The target is the ribosomal processing cysteine protease Prp from Lachnospiraceae.

Target sequence: MIRVTVLKDQNLYREFSCIGHAGFDEYGQDIVCAAVSMLVINTINSISSFTKDAISVSSNEEEGRIVCQLPESYSDGCKLLIDSMLLGIREVSEQYGPEFITLTIKEV

Starting nanobody, numbered sequentially along the chain: QVQLVESGGGLVQAGGSLRLSCAASGRTSSTYVMAWFRQAPGKEREFVAAVTKNGSTFYADSVKGRFTISRDNAKNTVFLQMNSLKPEDTAVYYCAAGTNLFGLFRPEAYEYWGQGTQVTVSS

Predicted starting complex, target first:
């Protein structure tokens, strides 16, 4: 199961994280893991490539965890890229259900 | 072509600090991402930290909060400030550079490598 968490301060994204394990014995979980991982990694890379916003990313390969922290302020382009990522994650979550992926948005 | 030269390694007691430097020369378009990897004896080369030209930073969880990567784009130089060093940080530290953000945590994403600098943390 993949868990995506987004921390918000009112209208500002503060952090997003993705935690999950590859489920080799469950076909649907492997597909969901690959799709969500690509969405998250592509978004991080897109912010780094296409915007001047400086993000801070940490990862733990064994836990399958990646955490991206946003700067105090960020560009409209950064916001758009994160919104685009969340659109894709919500669609995957709706298609496969909570046994494969959860998306949680928390106010901080 | 890009050449990478590391410096700043050495012996330090646990809890101490070191600052590594890596100067890149040559084609600056080939250094969009600069990173540090490390390799302890008998282990595979592992990701430590990376920084892009726009200042985005990437860290292995094991060093987050203790290590800080930074770069000076004008000098095409990357730095690794290593604080609160532990014996398990003992390794040869390699500077790497490339343009491929996909898989930047993996050595295969990097086209250019330095020769390495030894960091030894005594207990």
């Amino acid at each position: 199961m993949i868990r995506v968490t987004v921390l918000k301060d009112q209208n500002l994204y503060r952090e997003f994280s993705c935690i999950g394990h590859a489920g080799f014995d469950e076909y649907g979980q492997d597909i969901v893991c690959a799709a969500v991982s690509m969405l998250v990694i592509n978004t991080i890379n897109s912010i780094s490539s296409f915007t001047k916003d400086a993000i801070s990313v940490s990862s733990n390969e064994e836990e399958g965890r990646i955490v991206c922290q946003l700067p105090e302020s960020y560009s409209d382009g950064c916001k758009l890229l994160i919104d685009s990522m969340l659109l894709g994650i919500r669609e995957v979550s709706e298609q496969y259900g909570p046994e494969f992926i959860t998306l949680t948005i928390k106010e901080v | 072509q890009v050449q990478l030269v590391e410096s700043g390694g050495g012996l330090v007691q646990a809890g101490g600090s070191l600052r590594l430097s890596c100067a890149a020369s040559g084609r600056t378009s080939s250094t969009y991402v600069m990173a540090w990897f490390r390799q302890a004896p008998g282990k595979e080369r592992e990701f430590v930290a990376a920084v892009t030209k726009n200042g985005s930073t990437f860290y292995a969880d094991s060093v987050k909060g203790r290590f800080t990567i930074s770069r000076d784009n004008a000098k095409n130089t990357v730095f690794l400030q290593m604080n609160s060093l532990k014996p398990e940080d003992t390794a040869v530290y390699y500077c790497a550079a490339g343009t491929n953000l996909f898989g930047l945590f993996r050595p295969e994403a990097y086209e250019y490598w330095g020769q390495g600098t030894q960091v030894t943390v005594s207990s």

All structures and effects described here were computed from predicted models of the binding interface, and none was measured.

The first design carried N54→R in the nanobody's CDR2, where the asparagine had hydrogen-bonded to the backbone of target S48 and T51. Predicted binding was far weaker, and the complex could not be modelled reliably. Arginine was probably too long to serve the same backbone groups at the end of the target's helix.

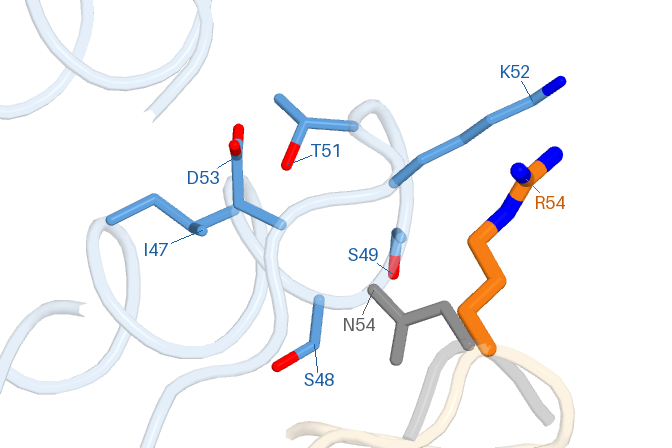
N54→R near target S48, T51 and D53, with the old side chain gray, the new one orange and target residues blue. The close-ups each come from a single predicted structure, whose polar contacts are dashed; the discussion ignores those that don't recur across predictions.

In CDR3, F102→T replaced a ring that lay against target M38. The substitution was predicted to be tolerated, with no real gain, and was not kept. Threonine only grazed target N45, and binder L101 lost its hydrogen bond to that residue, while CDR2 added contacts with target I55 and S56. The M38 contact appeared dispensable.

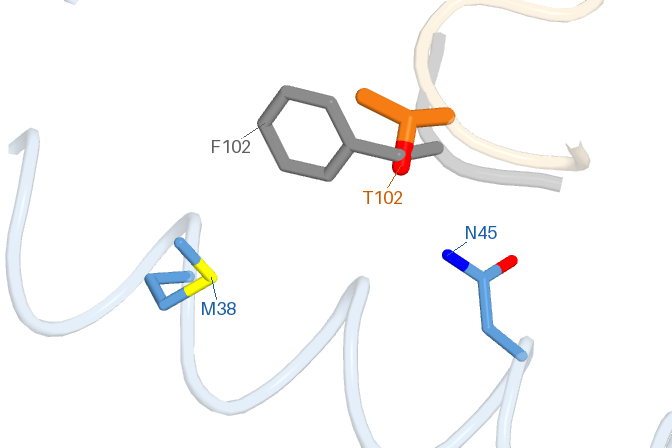
F102→T with target M38 and N45.

N54→Q lengthened the side chain that bonded to the target's S48 and T51 backbone by a single methylene. This design ranked lower and had no dependable binding mode. Since the amide was retained, the site seemed to require the right reach as well as the right chemistry.

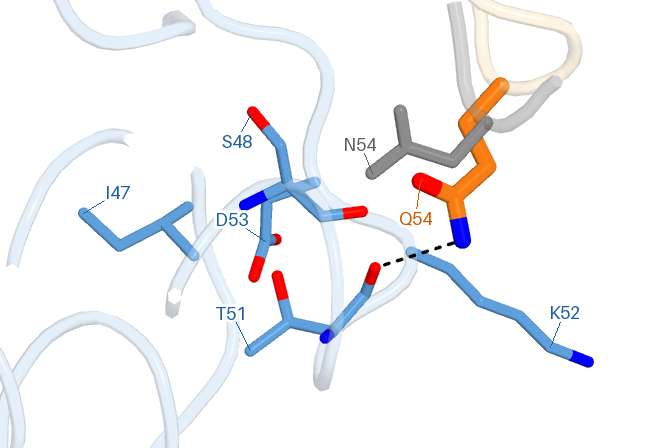
N54→Q near target S48, T51 and D53.

Y59→T altered a CDR2 residue whose backbone paired with target V57 and S59, along a β-strand. Predicted affinity was much higher, and this became the best design so far. The pairing persisted, and although binder L101 left target S49, binder T52 and K64 gained hydrogen bonds to target S48 and S58, and binder S56 settled against target I55. A compact, β-branched residue may have let the paired strands sit together better.

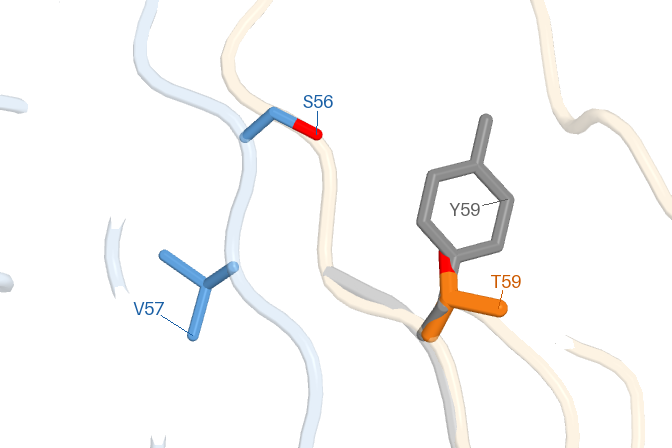
Y59→T beside target S56 and V57.

On this T59 background, N100→G removed a CDR3 side chain with no lasting target contact. The design ranked far lower. Glycine made no steady contact either, but CDR2 shifted: binder T52 and N54 lost hydrogen bonds to target S48, while others formed to target D53 and S56. Added flexibility in CDR3 may have disturbed the neighbouring loop.

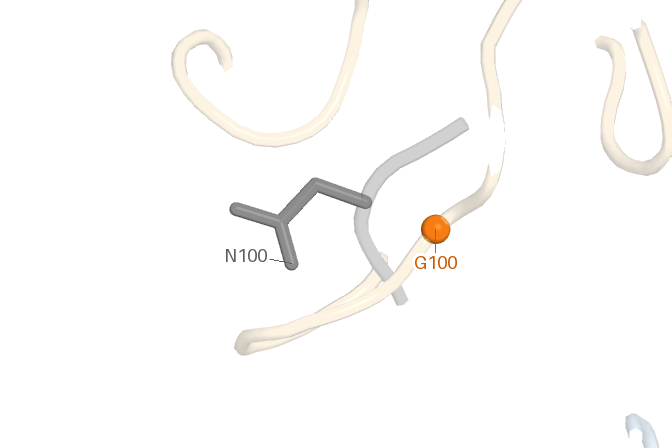
N100→G, with no target residue close enough to show.

The next design combined T59→Y, in the paired strand, with N100→G, at the position lacking steady contact. Predicted binding was much weaker than for the best design so far, and no reliable complex emerged. Both changes had been unfavorable in the earlier comparisons, but their shares here could not be separated.

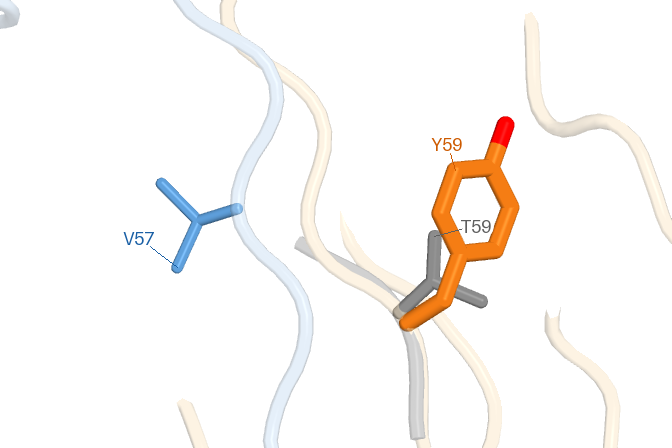
T59→Y beside target V57, superimposed on the earlier design's pose.

N100→G was then paired with G103→D, another CDR3 position that had made no consistent contact. Together they were predicted to be advantageous, and both were carried forward. D103 rested against I41 of the target's helix, while binder Y32 reached target S49 and binder F105 reached target V57. Because G100 alone had been damaging, the rescue pointed to aspartate. Isoleucine offers a charge no partner, so the benefit more likely came from shape or from restraining the loop.

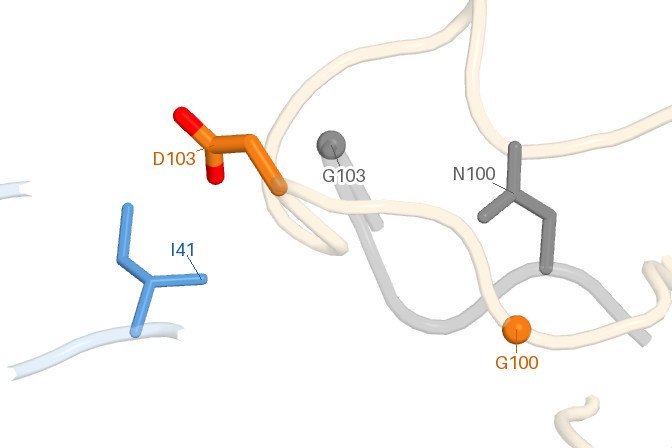
G103→D and N100→G, with target I41.

N54→L and S56→T came together in CDR2. N54 by then hydrogen-bonded to target S48 and the backbone of T51 and D53, while binder S56 lay against target I55 and bonded to its backbone. Predicted affinity was far lower, and the model gave no trustworthy placement. Leucine's side chain cannot form hydrogen bonds, a plausible cause, though the threonine may also have contributed.

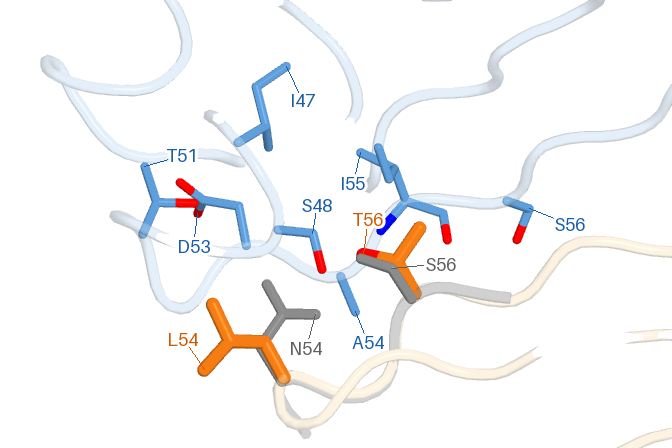
N54→L and S56→T near target S48, T51, D53 and I55, overlaid on the earlier design's pose.

P107→R changed a CDR3 residue that had no regular contact with the target. It ranked higher and joined the best design so far. Arginine also stayed off the target, but binder F105 gained contact with target S58. Releasing proline's backbone constraint may have helped the loop settle, although the contacts did not establish this.

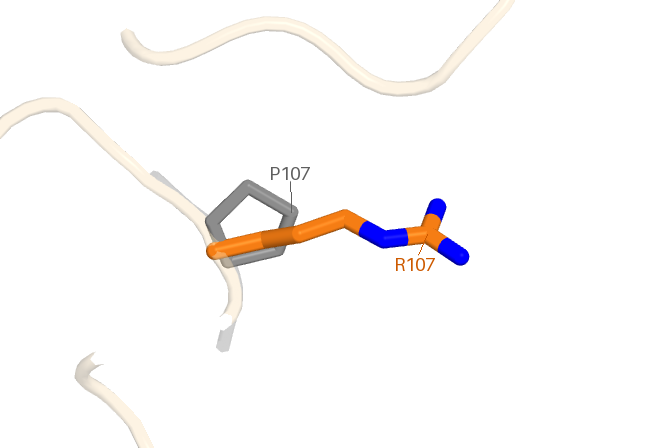
P107→R, with no target residue within drawing distance.

F58→Y added a hydroxyl to the CDR2 ring that sat against target I44 and V57, between helix and strand. The substitution was predicted to be damaging. Tyrosine kept the same contacts, so they did not explain the loss; bringing a polar group into this hydrophobic patch may have carried a desolvation cost.

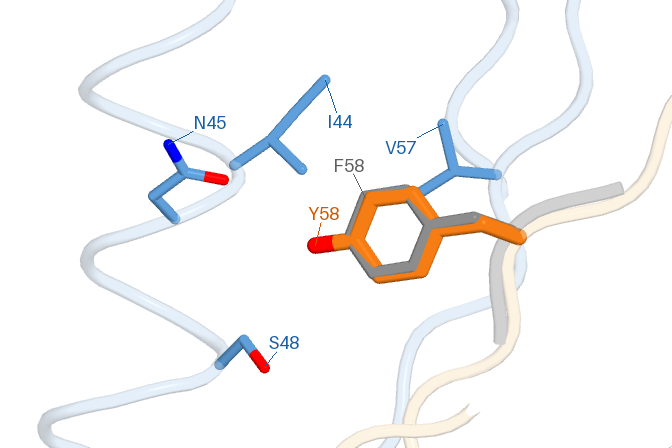
F58→Y among target I44, N45, S48 and V57.

In CDR1, Y32→L replaced a residue that touched target S48 and S49 and hydrogen-bonded to the S48 backbone. Predicted binding was essentially unchanged, and tyrosine was retained. Leucine had no persistent target contact, suggesting that the tyrosine's interactions added little net benefit.

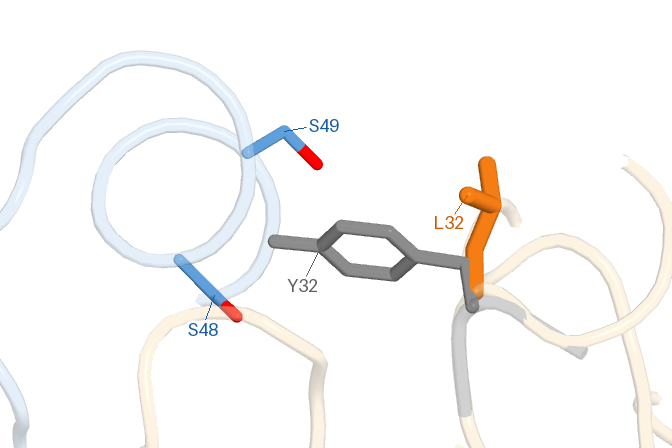
Y32→L near target S48 and S49.

F105→I exchanged the CDR3 ring that spanned target V57, S58 and S59 for a branched aliphatic group. Predicted affinity was lower. Isoleucine reached only S59, so hydrophobicity alone seemed insufficient: the broad ring apparently covered the strand better.

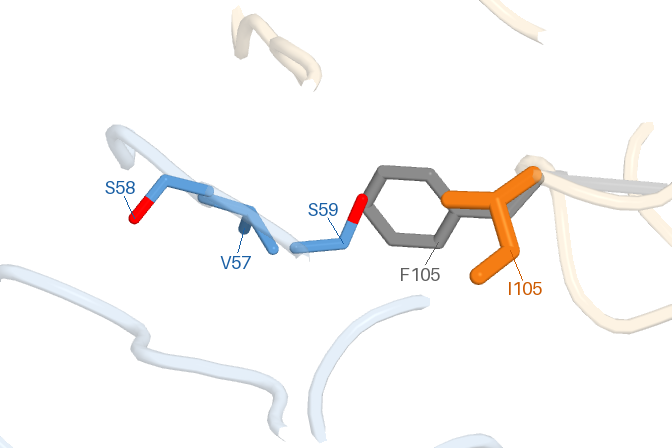
F105→I with target V57, S58 and S59.

F102→P affected a residue that now engaged the target through a backbone hydrogen bond to N45. The design ranked lower. That bond survived and binder L101 gained contact with N45, but binder T52, D103 and F105 lost their respective links to target S48, I41 and S58. Since threonine had been tolerated earlier, proline's rigidity was a likelier cause than loss of the aromatic ring.

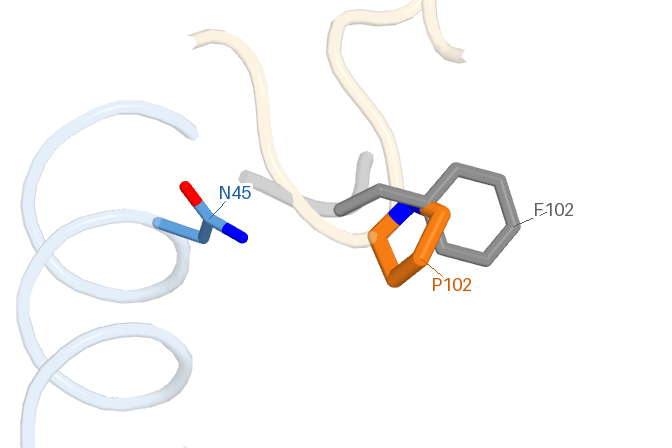
F102→P beside target N45.

T59→Y and G100→N restored the starting residues at a position paired with the target strand and at one that only brushed target N45. Predicted binding was weaker. Y59 kept the pairing, and N100 formed hydrogen bonds to target N45 and S49, yet binder T52 lost its bond to target S48. The added contacts were not enough. The result fitted the earlier preference for T59, without isolating either substitution.

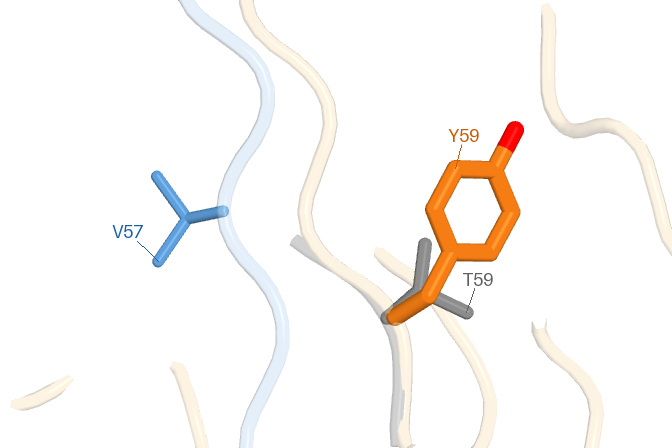
T59→Y next to target V57.

N54→W put a bulky indole in place of the amide that bonded to the backbone of target S48, T51 and D53. It was predicted to be severely damaging. Tryptophan lay against target K52 instead, without those bonds, and binder T52 lost its bond to target S48. A new bond from binder S56 to target D53 did not compensate. The site again appeared to need a short polar group.

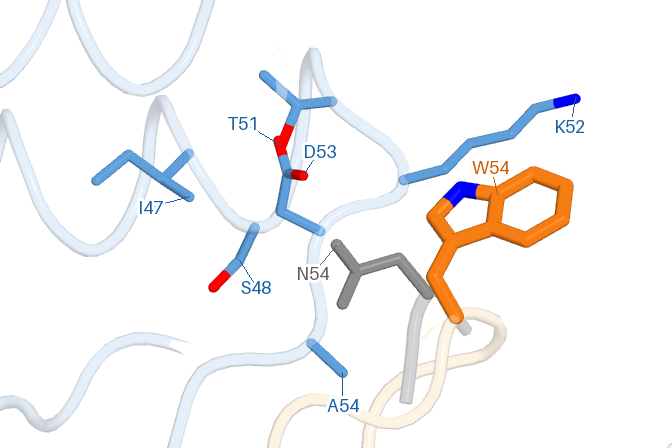
N54→W near target S48, T51, K52 and D53.

D103→G removed the side chain resting on target I41. The design ranked far lower, and its position on the target became uncertain. This single reversal supported the importance of D103, at least with G100 present, where another glycine may have left CDR3 too flexible.

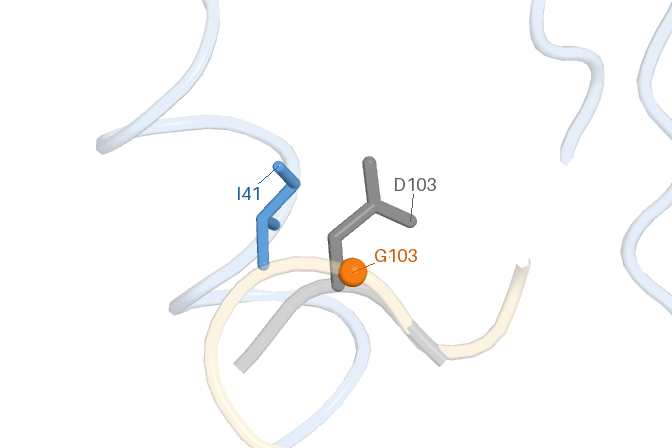
D103→G beside target I41, placed on the earlier design's pose.

The best design overall carried Y59→T, N100→G, G103→D and P107→R. It ranked far higher than the starting nanobody, and its interface was predicted with confidence.

Final sequence: QVQLVESGGGLVQAGGSLRLSCAASGRTSSTYVMAWFRQAPGKEREFVAAVTKNGSTFTADSVKGRFTISRDNAKNTVFLQMNSLKPEDTAVYYCAAGTGLFDLFRREAYEYWGQGTQVTVSS

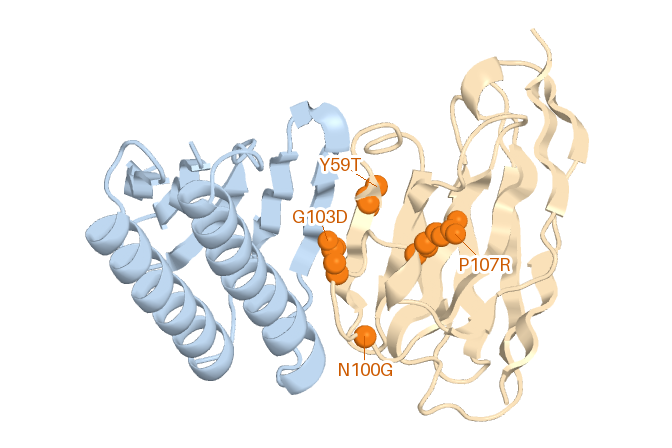
The final complex, with the target pale blue, the nanobody pale orange and side chains differing from the start as orange spheres.

The predictions favored a binder that paired its backbone with the target's I55–S59 strand while gripping the adjacent helix. Binder residues 57, 59 and 61 supplied the pairing, with threonine preferred to tyrosine at 59. The target backbone at S48, T51 and D53 called for the short amide of binder N54, with binder T52 also bonding to S48. Binder F58 suited the hydrophobic patch at target I44 and V57, and binder F105 provided a broad ring over target V57–S59. In CDR3, the models favored D103 against target I41 and arginine over proline at 107, while G100 succeeded only alongside D103. Binder Y32 and the ring of F102 appeared replaceable. The changes to avoid, by these predictions, were longer or bulkier residues at binder position 54, a hydroxyl on the ring at 58, isoleucine at 105, proline at 102, and glycine at both 100 and 103.